Mutations in a nanobody modelled against a DUF4406 domain-containing protein

The surface that the nanobody covers on this gammaproteobacterial DUF4406 domain-containing protein spans two helical stretches and the neighbouring strands and loops, and mixes aliphatic side chains with charged ones. All structures and binding outcomes described here come from prediction, and none has been measured.

Target sequence: MARISRHKKVYIAGPMSGMVGENRREFHLAADVQRELGHVVLNPATLPAGLSEPEYMSICMPMLMCCDMIYLLDGWEDSNGAKAEYALAKKLGLLIVYQEGTDHEIALIGLGGRL

Starting nanobody: QVQLVESGGGLVQAGGSLRLSCAASGRIVSYLPMGWFRQAPGKEREFVAVVRRRDLSTDYAHSVKGRFTISRDNAKNTVYLQMNSLKPEDTAVYYCAVLLPYYEGLIIAYWGQGTQVTVSS

Modelled complex:
Amino acid sequence: MARISRHKKVYIAGPMSGMVGENRREFHLAADVQRELGHVVLNPATLPAGLSEPEYMSICMPMLMCCDMIYLLDGWEDSNGAKAEYALAKKLGLLIVYQEGTDHEIALIGLGGRL
Amino acid sequence: QVQLVESGGGLVQAGGSLRLSCAASGRIVSYLPMGWFRQAPGKEREFVAVVRRRDLSTDYAHSVKGRFTISRDNAKNTVYLQMNSLKPEDTAVYYCAVLLPYYEGLIIAYWGQGTQVTVSS
């Protein structure tokens, strides 16, 4: 088996407000995926409940700024917090990964999918 | 760790049907797209079908579209490939895969050991 992996620091971004359990299960599952790849994960779902949205953002922006990569959960486009984090990630030149891949990535699936 | 075990392969006459199953284990597997690839003797491995985790959307290689159906049962952590109207050209080792989206537009896949499908004329 030949898998090429480069260790990165990964921030998990996605919708939380107004969702069942603030969608924390999905954040923790995504973090597990990234840890399986050997990455260090900064996961906002480890923060306690009960903070205001500005307080979450005040803590999470520095977390994101420490990372090499942003991992975007499905539904991130409907979250103001995740959109702000995406915009910052783009400005900082972070690697951007979408939870289920982009349509482009899926269209390239075949024998030539890179390892 | 991800482990994938394919089953359901065999010998079938042209026009027949087979259903492949892939039992997956590992914490992450039910959260990722799963698919099927195949490799005929002397040829490169080629994409067959994929099913996504959240919305269950699918995509197929042109050569199998309309004849093959991929599905998944997230409760059983299992993906299926229903193969109908089989042709001798479908003869191959079929591999189950788990797809990991990665940076720079790359996909990394975990593979099973494969199951042989042989379609006789």

Residues are numbered sequentially along each chain, without an antibody numbering scheme. Mutations always refer to the nanobody, and target residues are marked as such. Each variant is made from and compared with the current lead, initially the starting design.

With Y103F/G105A, the modelled interface deteriorates sharply. In the starting design, CDR3 residue Y103 rests against target K8, M69 and L95, while G105 only grazes target E105. The variant cannot be placed reliably on the target, so its contacts are unknown. Either the missing tyrosine hydroxyl or the reduced backbone freedom at 105 could be responsible.

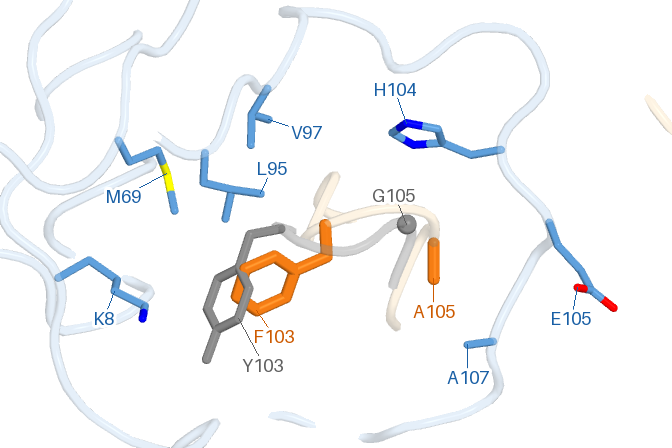
Y103F/G105A near target K8, M69, L95 and E105, with old side chains in gray, new ones in orange and target residues in blue. These views use one predicted model apiece and draw its polar contacts as dashes; some don't hold up in repeat predictions, and the text doesn't count them.

Y31F/P101V makes the modelled interface deteriorate. Y31 in CDR1 lies against target L29, and P101 in CDR3 against target Q99. The replacements remain hydrophobic but remove a hydroxyl and a backbone constraint. No dependable pose emerges to show which loss matters.

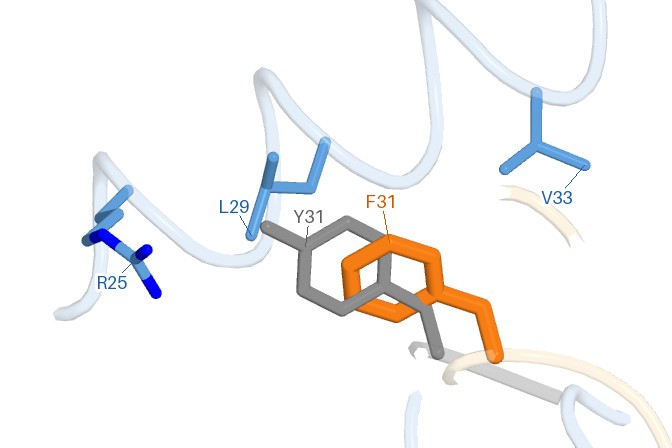
Y31F with target R25, L29 and V33.

The modelled interface also deteriorates with P101H/I107H. These CDR3 positions originally contact target Q99 and E105, respectively. Two polar rings may fit poorly in place of the aliphatic side chains, although the variant's placement is too uncertain to confirm this.

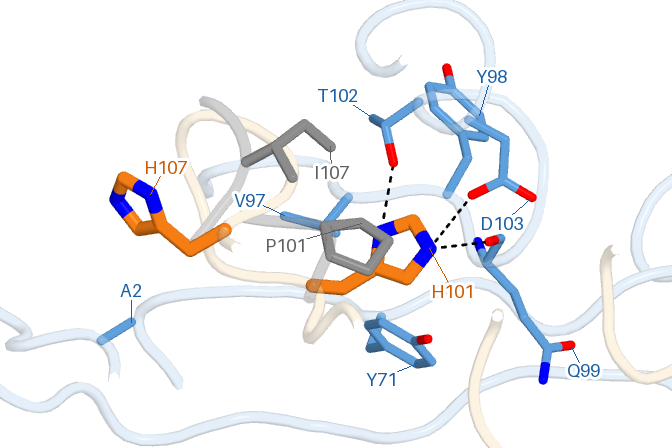
P101H/I107H with target Y71, V97, Q99 and T102.

For R53F/I108Y, the modelled interface deteriorates. R53 in CDR2 forms a salt bridge with target E26 and a backbone hydrogen bond to target E100, whereas I108 in CDR3 has no stable partner. Phenylalanine cannot keep the salt bridge, a plausible cost, but the new pose is unresolved.

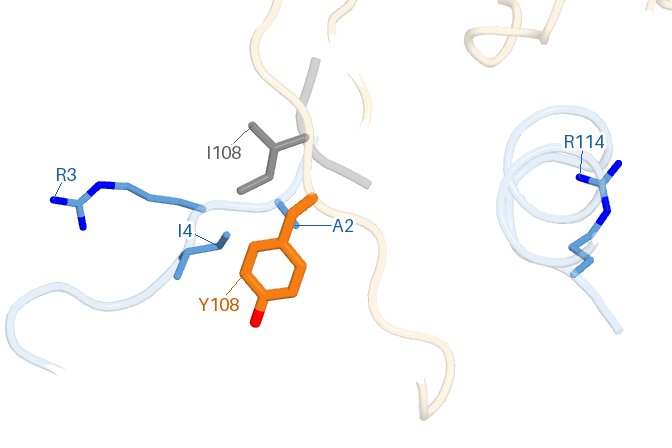
I108Y with target A2, R3, I4 and R114.

I107E/I108Q causes the modelled interface to deteriorate and leaves no reliable pose. Both hydrophobic side chains become polar. Because I107 sits against target E105, a glutamate here may introduce repulsion between like charges.

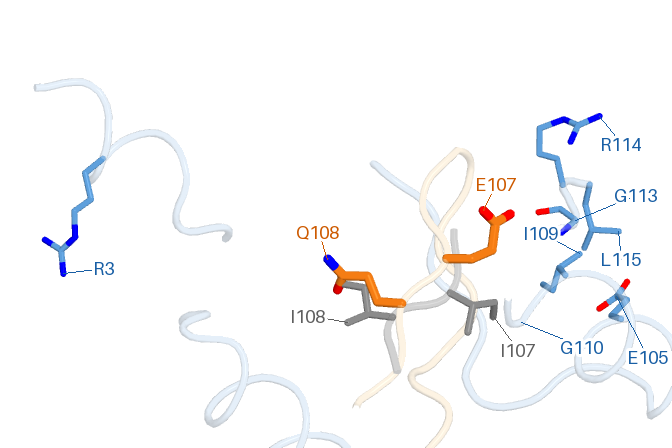
I107E/I108Q with target E105, I109, R114 and L115.

Under R52I/Y102L, the modelled interface deteriorates steeply. R52 in CDR2 contacts target E100 and I106, and Y102 in CDR3 brushes target L37, V97 and E105. Arginine offers both a hydrocarbon stem and a positive tip to this mixed patch, and isoleucine supplies only hydrocarbon. That explanation is tentative, as the variant has no settled position.

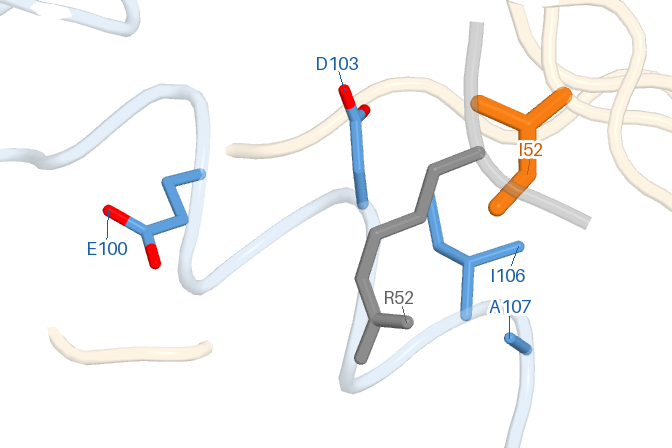
R52I with target E100, D103, I106 and A107.

R53F/R54Y produces a large deterioration in the modelled interface. R54 originally lies against target D74 and, like R53, makes a backbone hydrogen bond to target E100. The new contacts cannot be assigned, but removing two positive charges beside target E26, D74 and E100 probably weakens electrostatic complementarity.

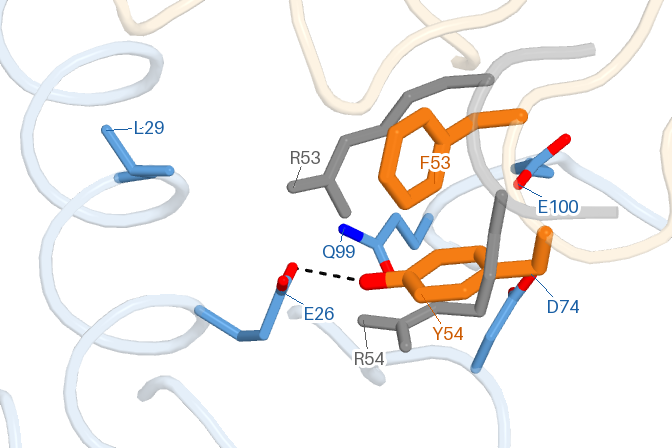
R53F/R54Y with target E26, D74 and E100.

With R52Y/Y102L, the modelled interface again deteriorates sharply, without a trustworthy pose. An aromatic ring fares like isoleucine at the position facing target E100 and I106. Both variants also carry Y102L, however, so neither isolates the loss of R52.

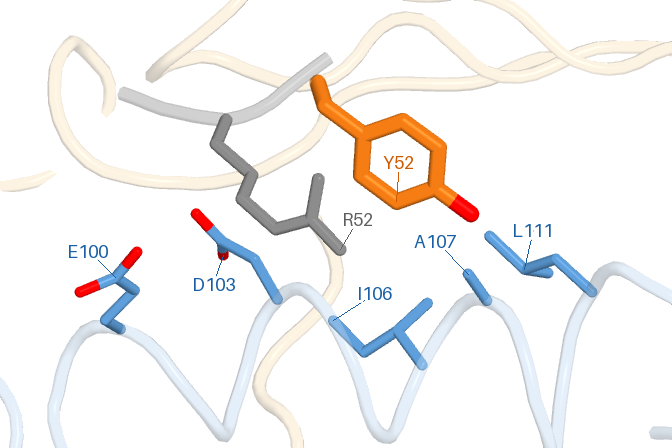
R52Y with target E100, D103 and I106.

The triple mutation R27N/Y31W/R53N makes the modelled interface deteriorate. Neutral asparagines replace the arginines that pair with target D32 (R27, in CDR1) and target E26 (R53), and a larger ring replaces the one against target L29. Lost charge or crowding could contribute, though the binding geometry is undetermined.

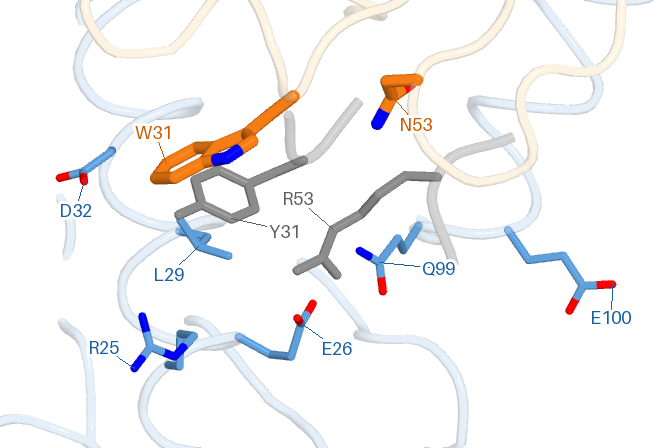
Y31W and R53N with target E26, L29, D32 and E100.

For R52L/R53G, the modelled interface deteriorates and the nanobody finds no consistent placement. The side chains that reached target E100, I106 and E26 are shortened or removed. The result fits a preference for positive charge in CDR2, although glycine may also loosen the loop.

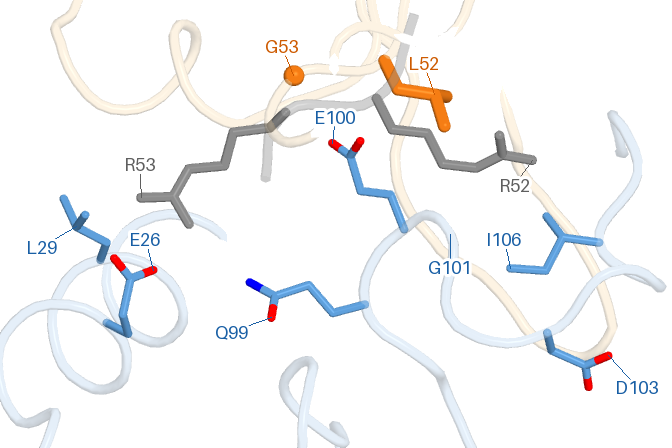
R52L/R53G with target E26, E100 and I106.

The modelled interface deteriorates with P33R/R53N/I108K. P33 in CDR1 originally touches target E100, so arginine might seem a suitable replacement, but the variant cannot be positioned with confidence. Adding positive charges at 33 and 108 evidently does not offset the costs, which include giving up the R53 salt bridge to target E26.

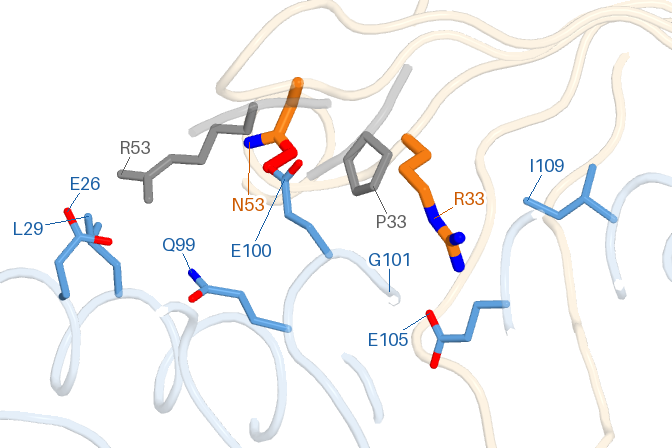
P33R and R53N with target E26, E100 and E105.

With R27K/Y102D, the modelled interface improves. K27 retains the salt bridge to target D32 and adds a contact with target L29. Where Y102 made only glancing contacts, D102 sits against target L37 and hydrogen-bonds to target H39, suggesting that a short hydrogen-bond acceptor suits this spot. Elsewhere, L100 meets target E36 and P101 gains a backbone hydrogen bond to target Q34, although nanobody D55 comes close to the like charge of target E100. Neither mutation can be credited alone, and both are carried forward in the current lead.

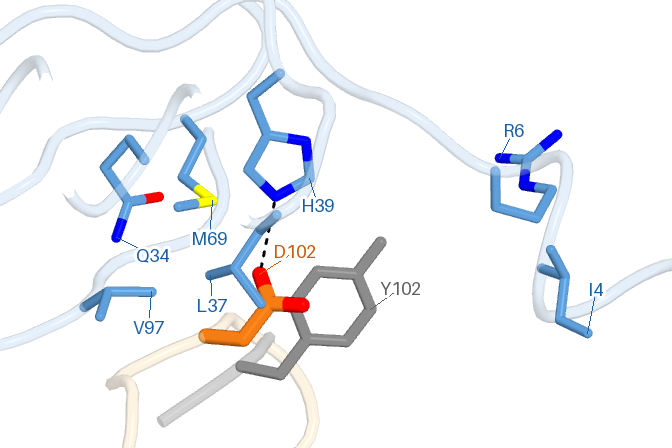
Y102D with target R6, Q34, L37 and H39.

L32I/P33L leaves the modelled interface essentially unchanged. In CDR1, I32 loses the contact that leucine made with target V33, while L33 keeps target E100 and also reaches target I106. The pose shifts, and R52 gains a salt bridge to target D103 and a hydrogen bond to the backbone of target G101. R54 loses its salt bridge to target D74, and L100 leaves target E36 and L37. Gains and losses appear to cancel, and the current lead stays.

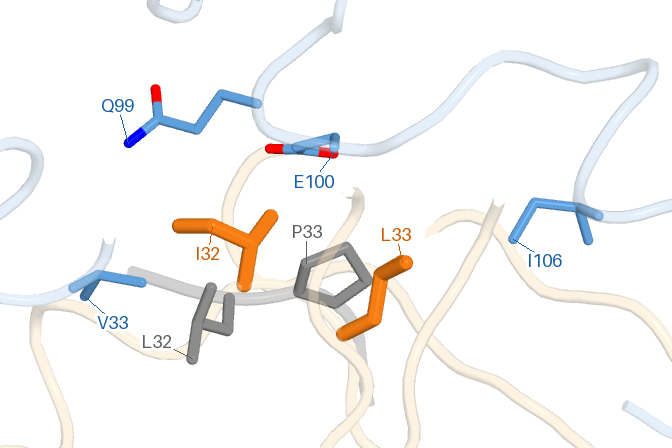
L32I/P33L with target V33, E100 and I106.

Y31E/I107V improves the modelled interface. E31 still touches target L29, as tyrosine did, but brings a negative charge near target E26. V107 preserves the contact with target L37 that isoleucine makes in the current lead. The mutated residues' contacts therefore do not explain the gain, which may arise from a shift in pose that separates nanobody D55 from target E100. This variant becomes the current lead.

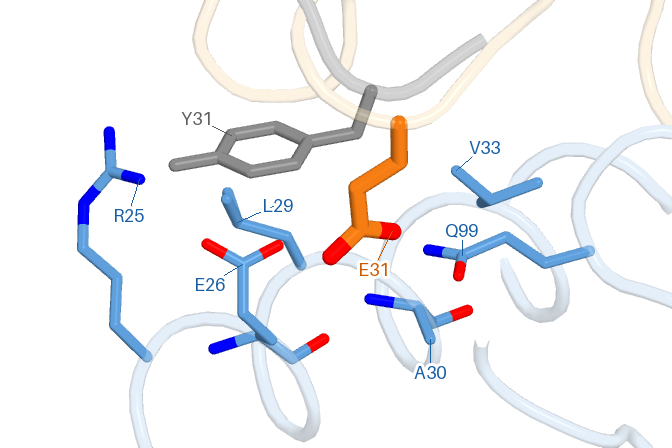
Y31E with target R25, E26, L29 and V33.

After P101V/D102E, the modelled interface is about the same. P101 had contacted target Q34, Y71 and Q99, whereas V101 lies against target Y98 and forms a hydrogen bond between the two backbones, which its free amide NH may help. The longer acid at 102 trades target L37 and H39 for target L95 and a salt bridge to target R114. As the pose moves, CDR1 gains contacts with target V33 and E36, but P33, R52 and R53 lose theirs with target E100. The exchange brings no net predicted benefit and is not retained.

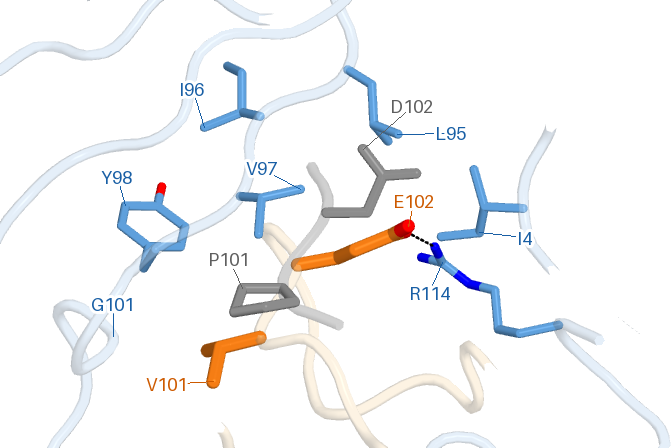
P101V/D102E with target L95, Y98 and R114, the old binder laid onto the new pose.

With E31Y/P33S/I108Y, the modelled interface improves. Restoring Y31 keeps the contact with target L29 and removes the like charge beside target E26. Position 33 switches from target E100 to target I106. Y108, replacing an isoleucine that only skimmed target L115, lies against target L37 and hydrogen-bonds to target R6, offering both a nonpolar ring and a polar tip. The pose shifts, bringing R52 to target A107, L99 to target I106 and P101 to target T102, while R52 and R53 lose contacts with target E100 and P101 its bond to target Q34. All three mutations enter the current lead. I108Y also appeared in the unfavorable R53F/I108Y, so its value may depend on the accompanying residues.

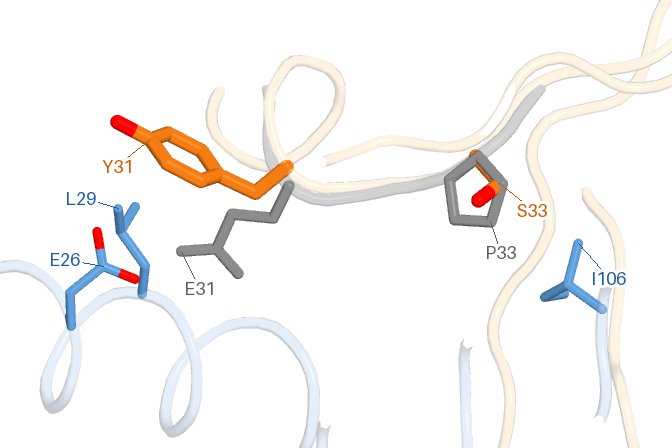
E31Y and P33S with target E26, L29 and I106, the old binder laid onto the new pose.

S33A/L99I/L100A makes the modelled interface deteriorate severely. In the current lead, S33 touches target I106, while in CDR3 L99 lies against target I106 and L115, and L100 against target E36 and L37. The variant yields no reliable pose. Truncating L100 and reshaping L99 probably disrupt packing across both helices, though the lost serine hydroxyl may also count.

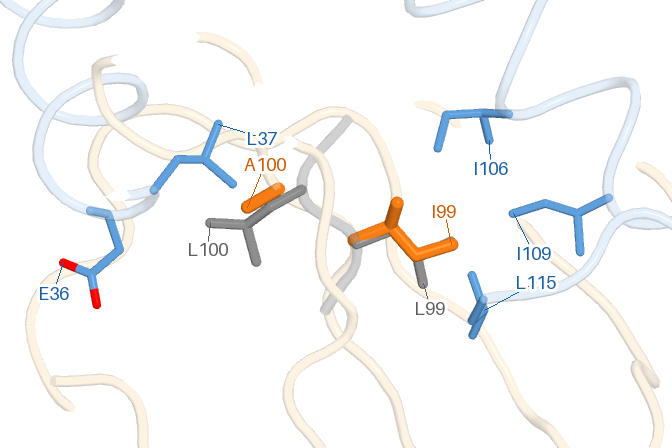
L99I/L100A with target E36, L37, I106 and L115, the variant laid onto the earlier design's pose.

The best design overall is therefore the E31Y/P33S/I108Y variant, which differs from the start by R27K, P33S, Y102D, I107V and I108Y. Its modelled interface is greatly improved over the starting one, and is predicted with moderate confidence.

Final nanobody: QVQLVESGGGLVQAGGSLRLSCAASGKIVSYLSMGWFRQAPGKEREFVAVVRRRDLSTDYAHSVKGRFTISRDNAKNTVYLQMNSLKPEDTAVYYCAVLLPDYEGLVYAYWGQGTQVTVSS

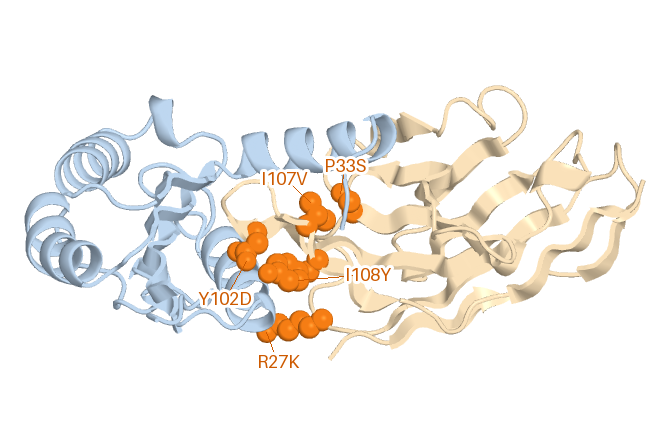
The final complex, with the target in pale blue, the nanobody in pale orange and side chains that differ from the start as orange spheres.

The predictions favor a binder that covers both target helices with nonpolar side chains. Target L29, V33 and L37 are met by I28, Y31, L32, L100 and Y108. Target I106, I109 and L115 are covered by L99 and V107, with help from S33, P101 and framework residues F37, F47 and W111. Beside this surface, the models favor acids and tyrosines around target R6: D102 and E104 form salt bridges to it, Y103 and Y108 hydrogen-bond to it, and D102 also bonds to target H39. Y103 additionally lies against target K8, M69 and L95, and Y110 hydrogen-bonds to target E36.

The predictions also favor keeping the CDR2 arginines. R54 pairs with target D74, and every variant replacing R52 or R53 fares worse, although R53 has no steady contact in the final pose. Changes to avoid include stripping those charges, removing the Y103 hydroxyl, making position 107 polar, and shrinking or reshaping the leucines at 99 and 100. Because every mutation is tested alongside others, these preferences are inferences from combinations.